Minibinder variants against an Archangiaceae STAS/SEC14 domain-containing protein

Target, a STAS/SEC14 domain-containing protein from Archangiaceae (possibly a single domain of it): MHYSAVRMPTLSQSEPQPPDRAPPVRPGPGRIPSPPLATCVVWISLPAHGDEDNGKALCERIRQFVRAHPTGTFCFMLEGSDMVNARIGYANAFKELDRELGGRMEVVCAIPAPIPRMMAYTVATMAQAPWTIFRTRTEADLHLRMRGYLGEQGGPRGDGPPHLWLQNRV

Starting binder: MDDENATLEERAAMERFADLGDEFWANRPSRTPEQRAEDFAHMEQGMRAYGRGDPPEVMVAIMKEVVR

All structures and outcomes below were computed, and none was confirmed by experiment.

1. D22E+F40L changed two binder residues: D22, which formed a salt bridge with target R117 and a hydrogen bond to target Y121, and F40, which rested on target M126. The pair was predicted to impair binding, so the starting design remained the incumbent. The mutant could not be placed reliably on the target, leaving no contacts to explain the result or single out either substitution.

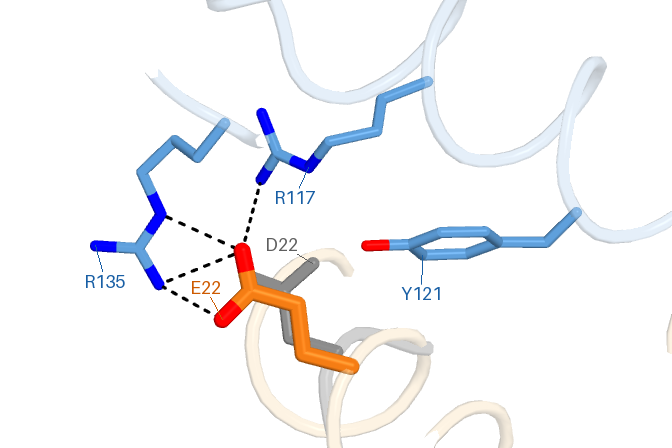
D22E is shown with target R117, Y121 and R135, with the old side chain in gray, the new one in orange and target residues in blue. Here and below, any dashes link polar atoms that lie close in one sampled model; the description keeps to bonds found in a majority of the models.

2. F40I replaced the helix 2 ring that lay against target M126. It was computed to be strongly favorable and became the incumbent. I40 reached target T125, M126 and Q128, while binder M43 traded target Y121 for M126. This spot, where a target helix gives way to a loop, may suit a compact side chain better than a bulky ring.

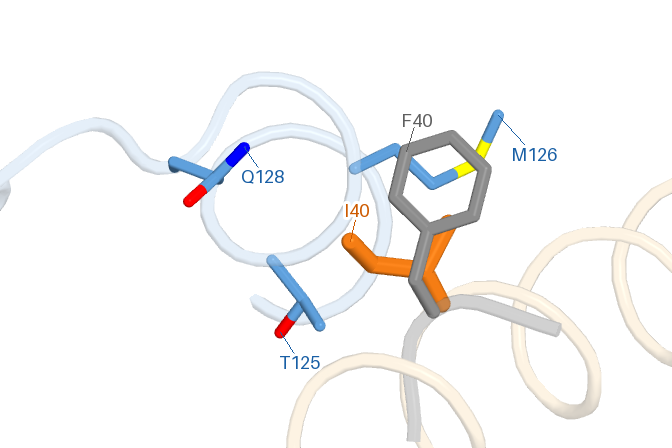
F40I is shown with target T125, M126 and Q128.

3. G46I added a side chain at a helix 2 position with no stable target contact. The mutant outperformed the incumbent in silico and was carried forward. I46 grazed target T122 and binder M47 gained target M119, although binder D22 lost a salt bridge to target R135. Replacing a flexible glycine may have steadied the helix while extending its nonpolar face.

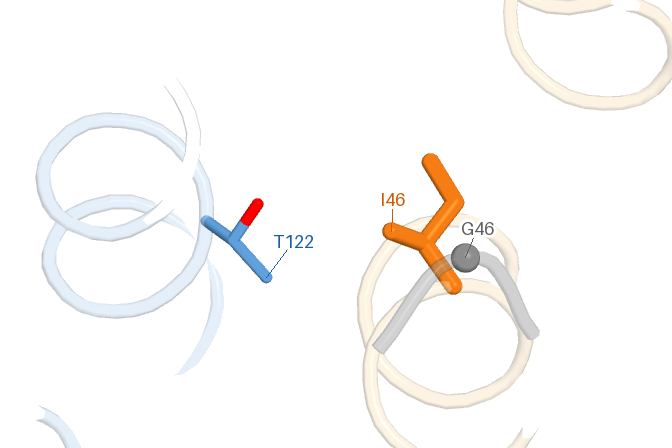
G46I is shown beside target T122.

4. D2S+D3A removed two negative charges from the binder's N-terminal loop, where neither residue engaged the target. The pair was predicted to be harmless but offered no gain and was not kept. S2 and A3 also stayed clear of the interface, which probably explains the indifference.

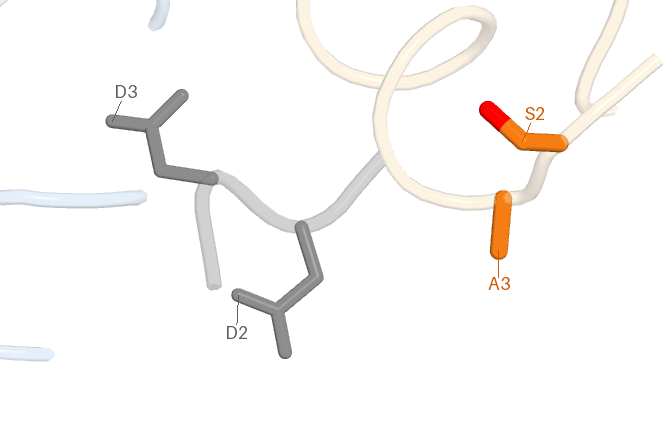
D2S+D3A is shown with the old binder overlaid on the new pose and no target residue near enough to draw.

5. G21M lengthened a helix 1 residue that only brushed target M118 and Y121. Predicted binding hardly changed, and the incumbent stood. M21 settled against both residues, but binder A18, I40 and M63 lost their contacts with target P114, T125 and M118, respectively. The local gain seems to have been cancelled elsewhere.

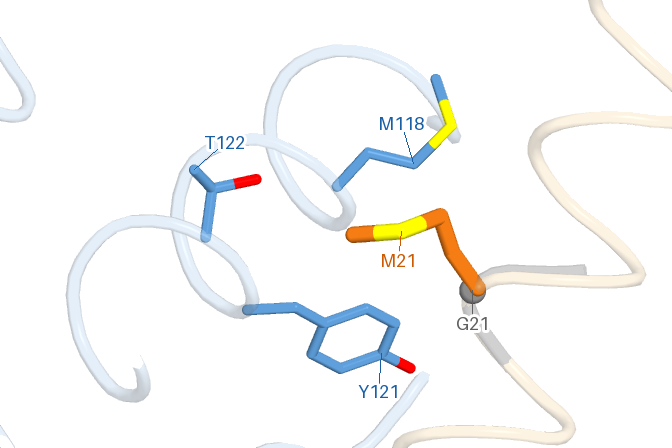
G21M is shown with target M118, Y121 and T122.

6. E4R+I40A reversed a charge away from the interface and trimmed the side chain covering target T125, M126 and Q128. The combination was computed to be neutral and was set aside. R4 found no partner, A40 kept only light contact with the same residues, and binder R36 gained a backbone hydrogen bond with target Q128. Tolerance of alanine suggested that F40I had helped more by removing the ring than by adding packing.

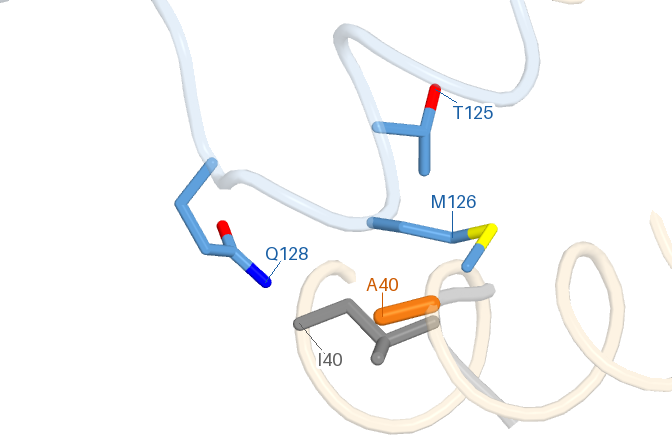
I40A is shown with target T125, M126 and Q128.

7. F24W enlarged a helix 1 ring that skimmed target T125. It was expected neither to help nor to hurt, and F24 stayed. W24 lay more fully on that threonine, but binder R28 lost its hydrogen bond to the backbone of target A129, and binder I40 parted from target M126. These changes plausibly offset each other.

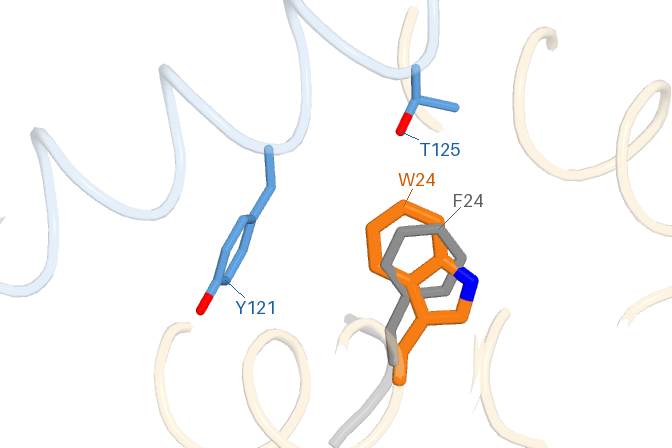
F24W is shown with target Y121 and T125.

8. I40V shortened the residue touching target T125, M126 and Q128 by one carbon. The mutant roughly matched the incumbent in silico without replacing it. V40 retained only target M126, again suggesting that broad packing from this position was dispensable.

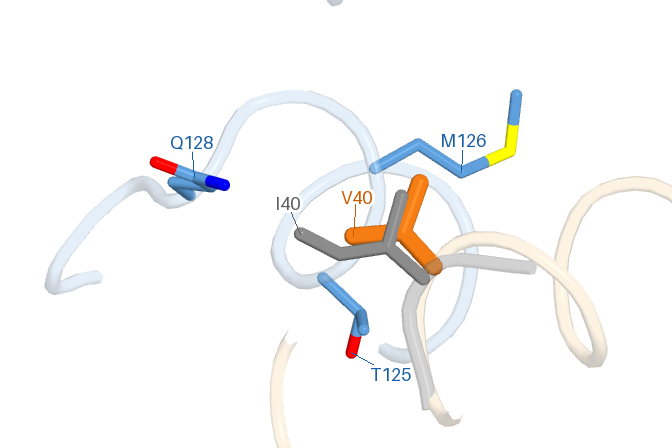
I40V is shown with target T125, M126 and Q128.

9. G21L returned to the glycine lying lightly against target M118 and Y121. It was predicted to impair binding severely and was rejected. L21 contacted both residues, but the binder shifted, separating its A18 from target P114. Hydrogen bonds from binder R28 and Y50 to the target backbone at A129 and A86 also disappeared. Since methionine had been tolerated, the likely problem was shape: branched leucine has fewer ways to fit a tight space than an unbranched, flexible chain.

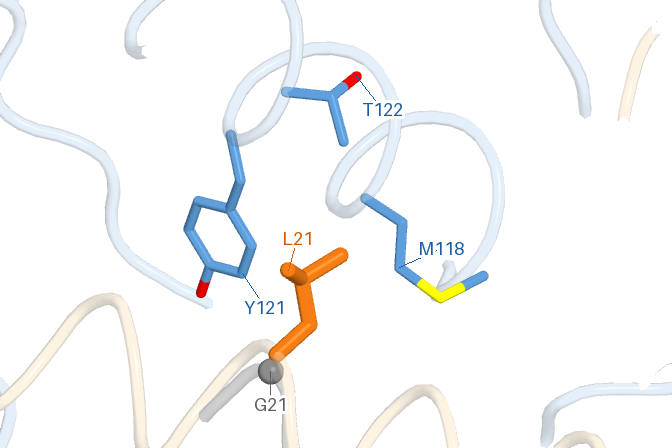
G21L is shown with target M118, Y121 and T122, with the old binder overlaid on the new pose.

10. F24H put a polar ring where phenylalanine had just reached target T125. The substitution was computed to be unfavorable and was dropped. H24 formed a hydrogen bond to that threonine, but binder I40 lost target T125 and binder Y50 lost target I88. A new hydrogen bond must compete with bonds to water, and this one may not have repaid the lost packing.

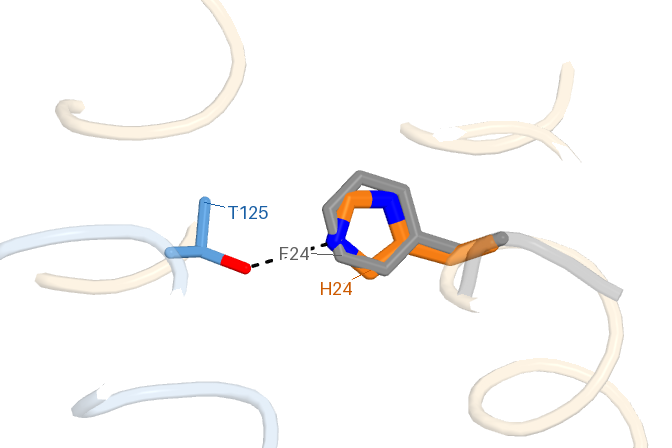
F24H is shown beside target T125, with the old binder superimposed on the new pose.

11. Y50F removed the hydroxyl that bonded to the backbone of target A86, leaving the ring that sat on target I88, I115 and M119. Predicted binding was essentially unchanged, so the incumbent was retained. F50 kept the ring's contacts, and binder M47 moved from target M119 to V123. The nonpolar ring appeared to matter more than the hydrogen bond.

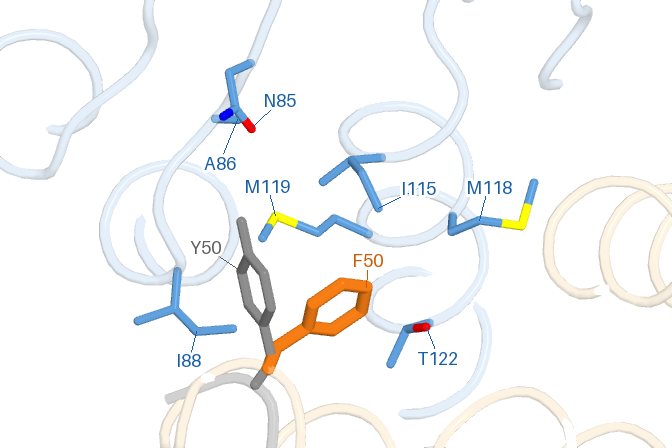
Y50F is shown with target N85, A86, I88, I115, M118, M119 and T122.

12. R28W+I40V replaced the arginine bonded to the backbone of target A129 and the isoleucine against target T125, M126 and Q128. This mutant underperformed in silico and was discarded. W28 leaned on target T125 without the hydrogen bond, V40 touched target T125 and M126, and binder D22 regained its salt bridge to target R135. Because I40V alone had been neutral, R28W was the likelier cause, perhaps because a rigid indole could not reproduce arginine's reach to the target loop.

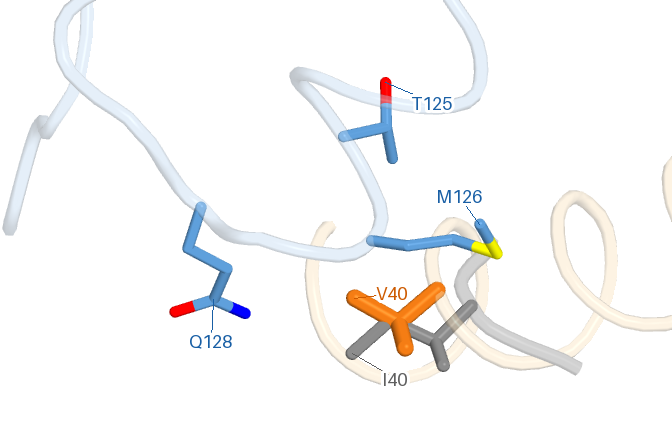
I40V is shown beside target T125, M126 and Q128.

13. F17L+Y50F changed the helix 1 ring on target M118, together with the tyrosine that contacted target I88, I115, M119 and the A86 backbone. The pair was predicted to improve binding and became the incumbent. L17 still met target M118, now joined there by binder F50 and M43. F50 kept the tyrosine's nonpolar partners, binder I46 sat more firmly on target T122, and binder M47 lost target M119. Y50F alone had been neutral, so the gain probably required F17L, by itself or in combination. A smaller residue at 17 may have let helix 2 close around target M118.

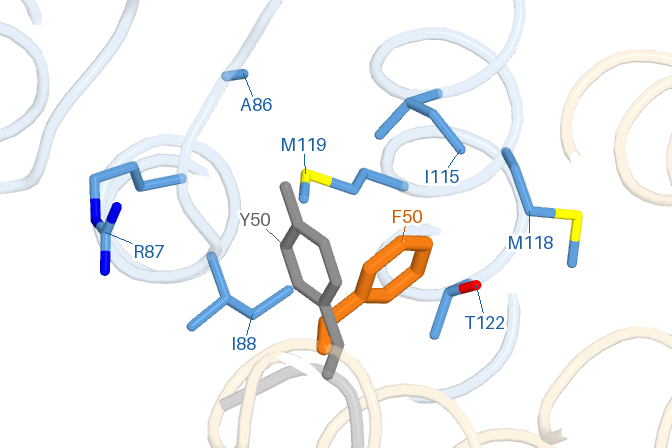
Y50F is shown with target A86, R87, I88, I115, M118, M119 and T122.

14. D39V exchanged a helix 2 aspartate in marginal contact with target T125 for a nonpolar residue. It was expected to hurt binding, and D39 was kept. V39 made no fuller contact. Binder W25 gained a hydrogen bond to the backbone of target I133, but binder R28 lost its bond to target A129 and binder M43 left target M118. Valine, a poor helix former, may have disturbed its neighbors while burying little surface.

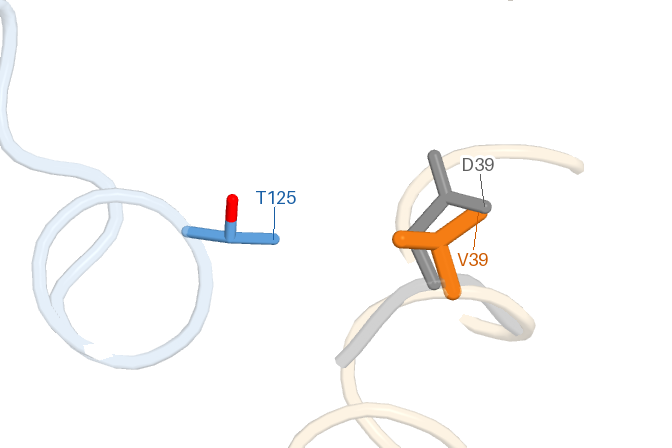
D39V is shown beside target T125.

15. E44M+I46T altered helix 2 residues resting on target M126 and T122, respectively. The result was computed to be strongly unfavorable, and the incumbent stood. Neither new side chain held a stable contact, and the binder moved, with its R28, I40 and M43 losing target A129, Q128 and T122, respectively. Giving up nonpolar bulk at 46 would fit the earlier benefit of G46I, but neither substitution was tested alone.

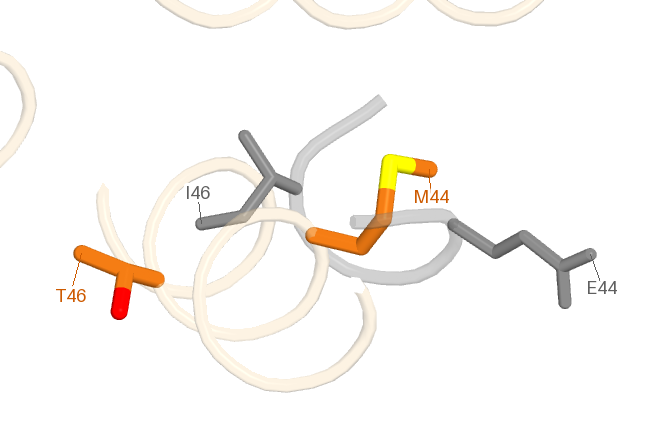
E44M+I46T is shown with the old binder overlaid on the new pose and no target residue close enough to include.

16. I40H+F50I replaced the isoleucine on target T125, M126 and Q128 and the ring spanning target I88, I115, M118 and M119. Together they were predicted to be harmful and were not adopted. H40 touched only target M126, also hydrogen bonding to its backbone, and I50 reached only target M119. Poorer coverage of the hydrophobic patch, the return of a ring at 40, or both could have been responsible.

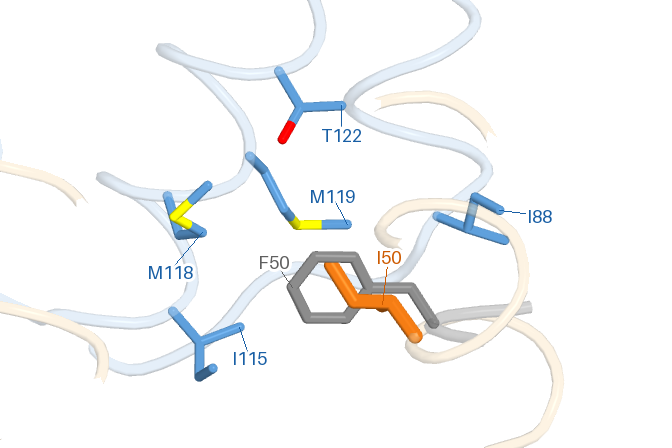
F50I is shown with target I88, I115, M118, M119 and T122.

17. L8P introduced proline early in helix 1, at a position with no lasting target contact. The mutant performed about as well as the incumbent in silico and was not retained. P8 also stayed off the target, although binder R28 lost its bond to target A129. Proline is often tolerated near the start of a helix, which may have applied here.

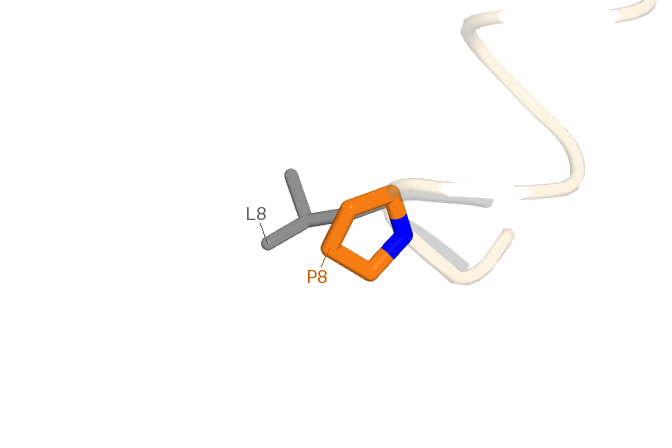
L8P is shown with no target residue near enough to draw.

18. M63S shortened the helix 3 side chain that reached target M118. It was predicted to impair binding, so M63 remained. S63 scarcely reached the same residue, suggesting that a small polar group could not replace methionine's long nonpolar contact.

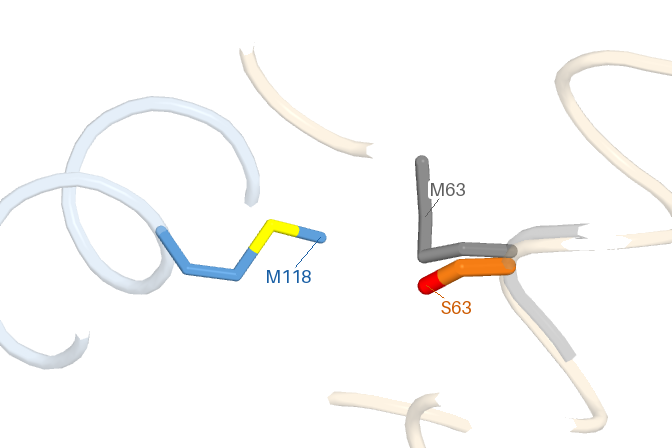
M63S is shown beside target M118.

19. E44R reversed the charge of a residue lying against target M126. The substitution was computed to be neutral, and the incumbent was unchanged. R44 preserved the contact, which probably depended on the aliphatic stem common to both side chains more than on charge.

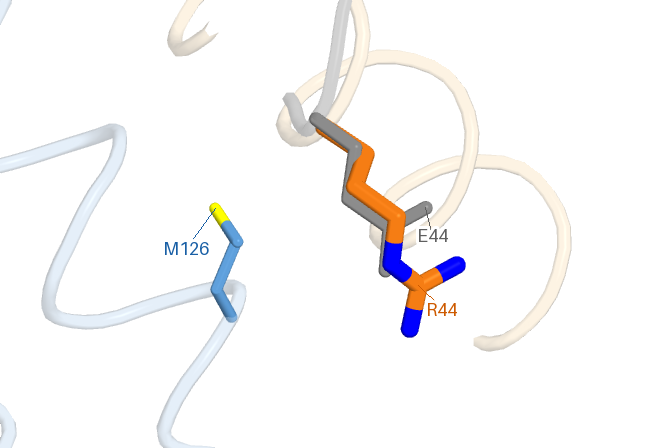
E44R is shown beside target M126.

The best design overall carried F17L+F40I+G46I+Y50F. It far outperformed the starting binder in silico, and its interface was predicted with confidence.

Best design: MDDENATLEERAAMERLADLGDEFWANRPSRTPEQRAEDIAHMEQIMRAFGRGDPPEVMVAIMKEVVR

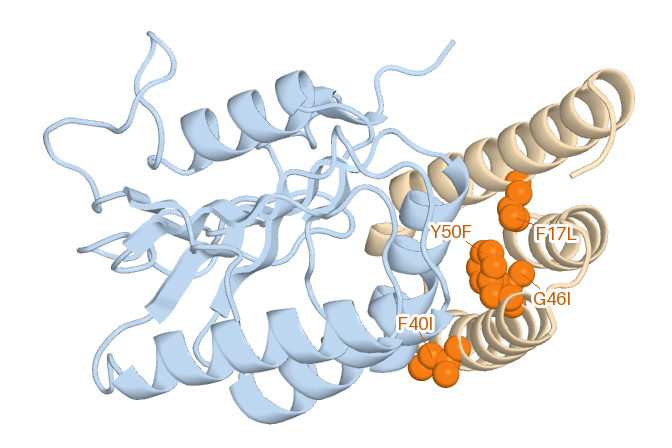
The whole final complex is shown with the target in pale blue, the binder in pale orange and side chains that differ from the start as orange spheres.

The predictions favored a largely nonpolar binder face along the target's helical stretch from P114 to M126. Around target M118, they preferred leucine at binder 17 combined with phenylalanine at 50, whose ring also covered target I88, I115 and M119, and a long nonpolar side chain at 63. Binder M43, I46 and M47 gathered around target T122. Position 40 suited a compact aliphatic residue, while 44 accepted a long side chain of either charge. Binder M14, A18 and W25 added packing, but like M43 and M47 they were never varied, so their importance was inferred only from contacts.

The modelled polar links ran from binder D22 to target R117 and Y121, and from binder R28 to the backbone of target A129, although the latter was sometimes lost without penalty. The predictions argued against phenylalanine at binder 40, leucine at 21, histidine at 24, valine at 39, serine at 63 and probably tryptophan at 28. Larger side chains at 21 and 24 brought no predicted benefit, apparently because their added contacts came at the expense of others.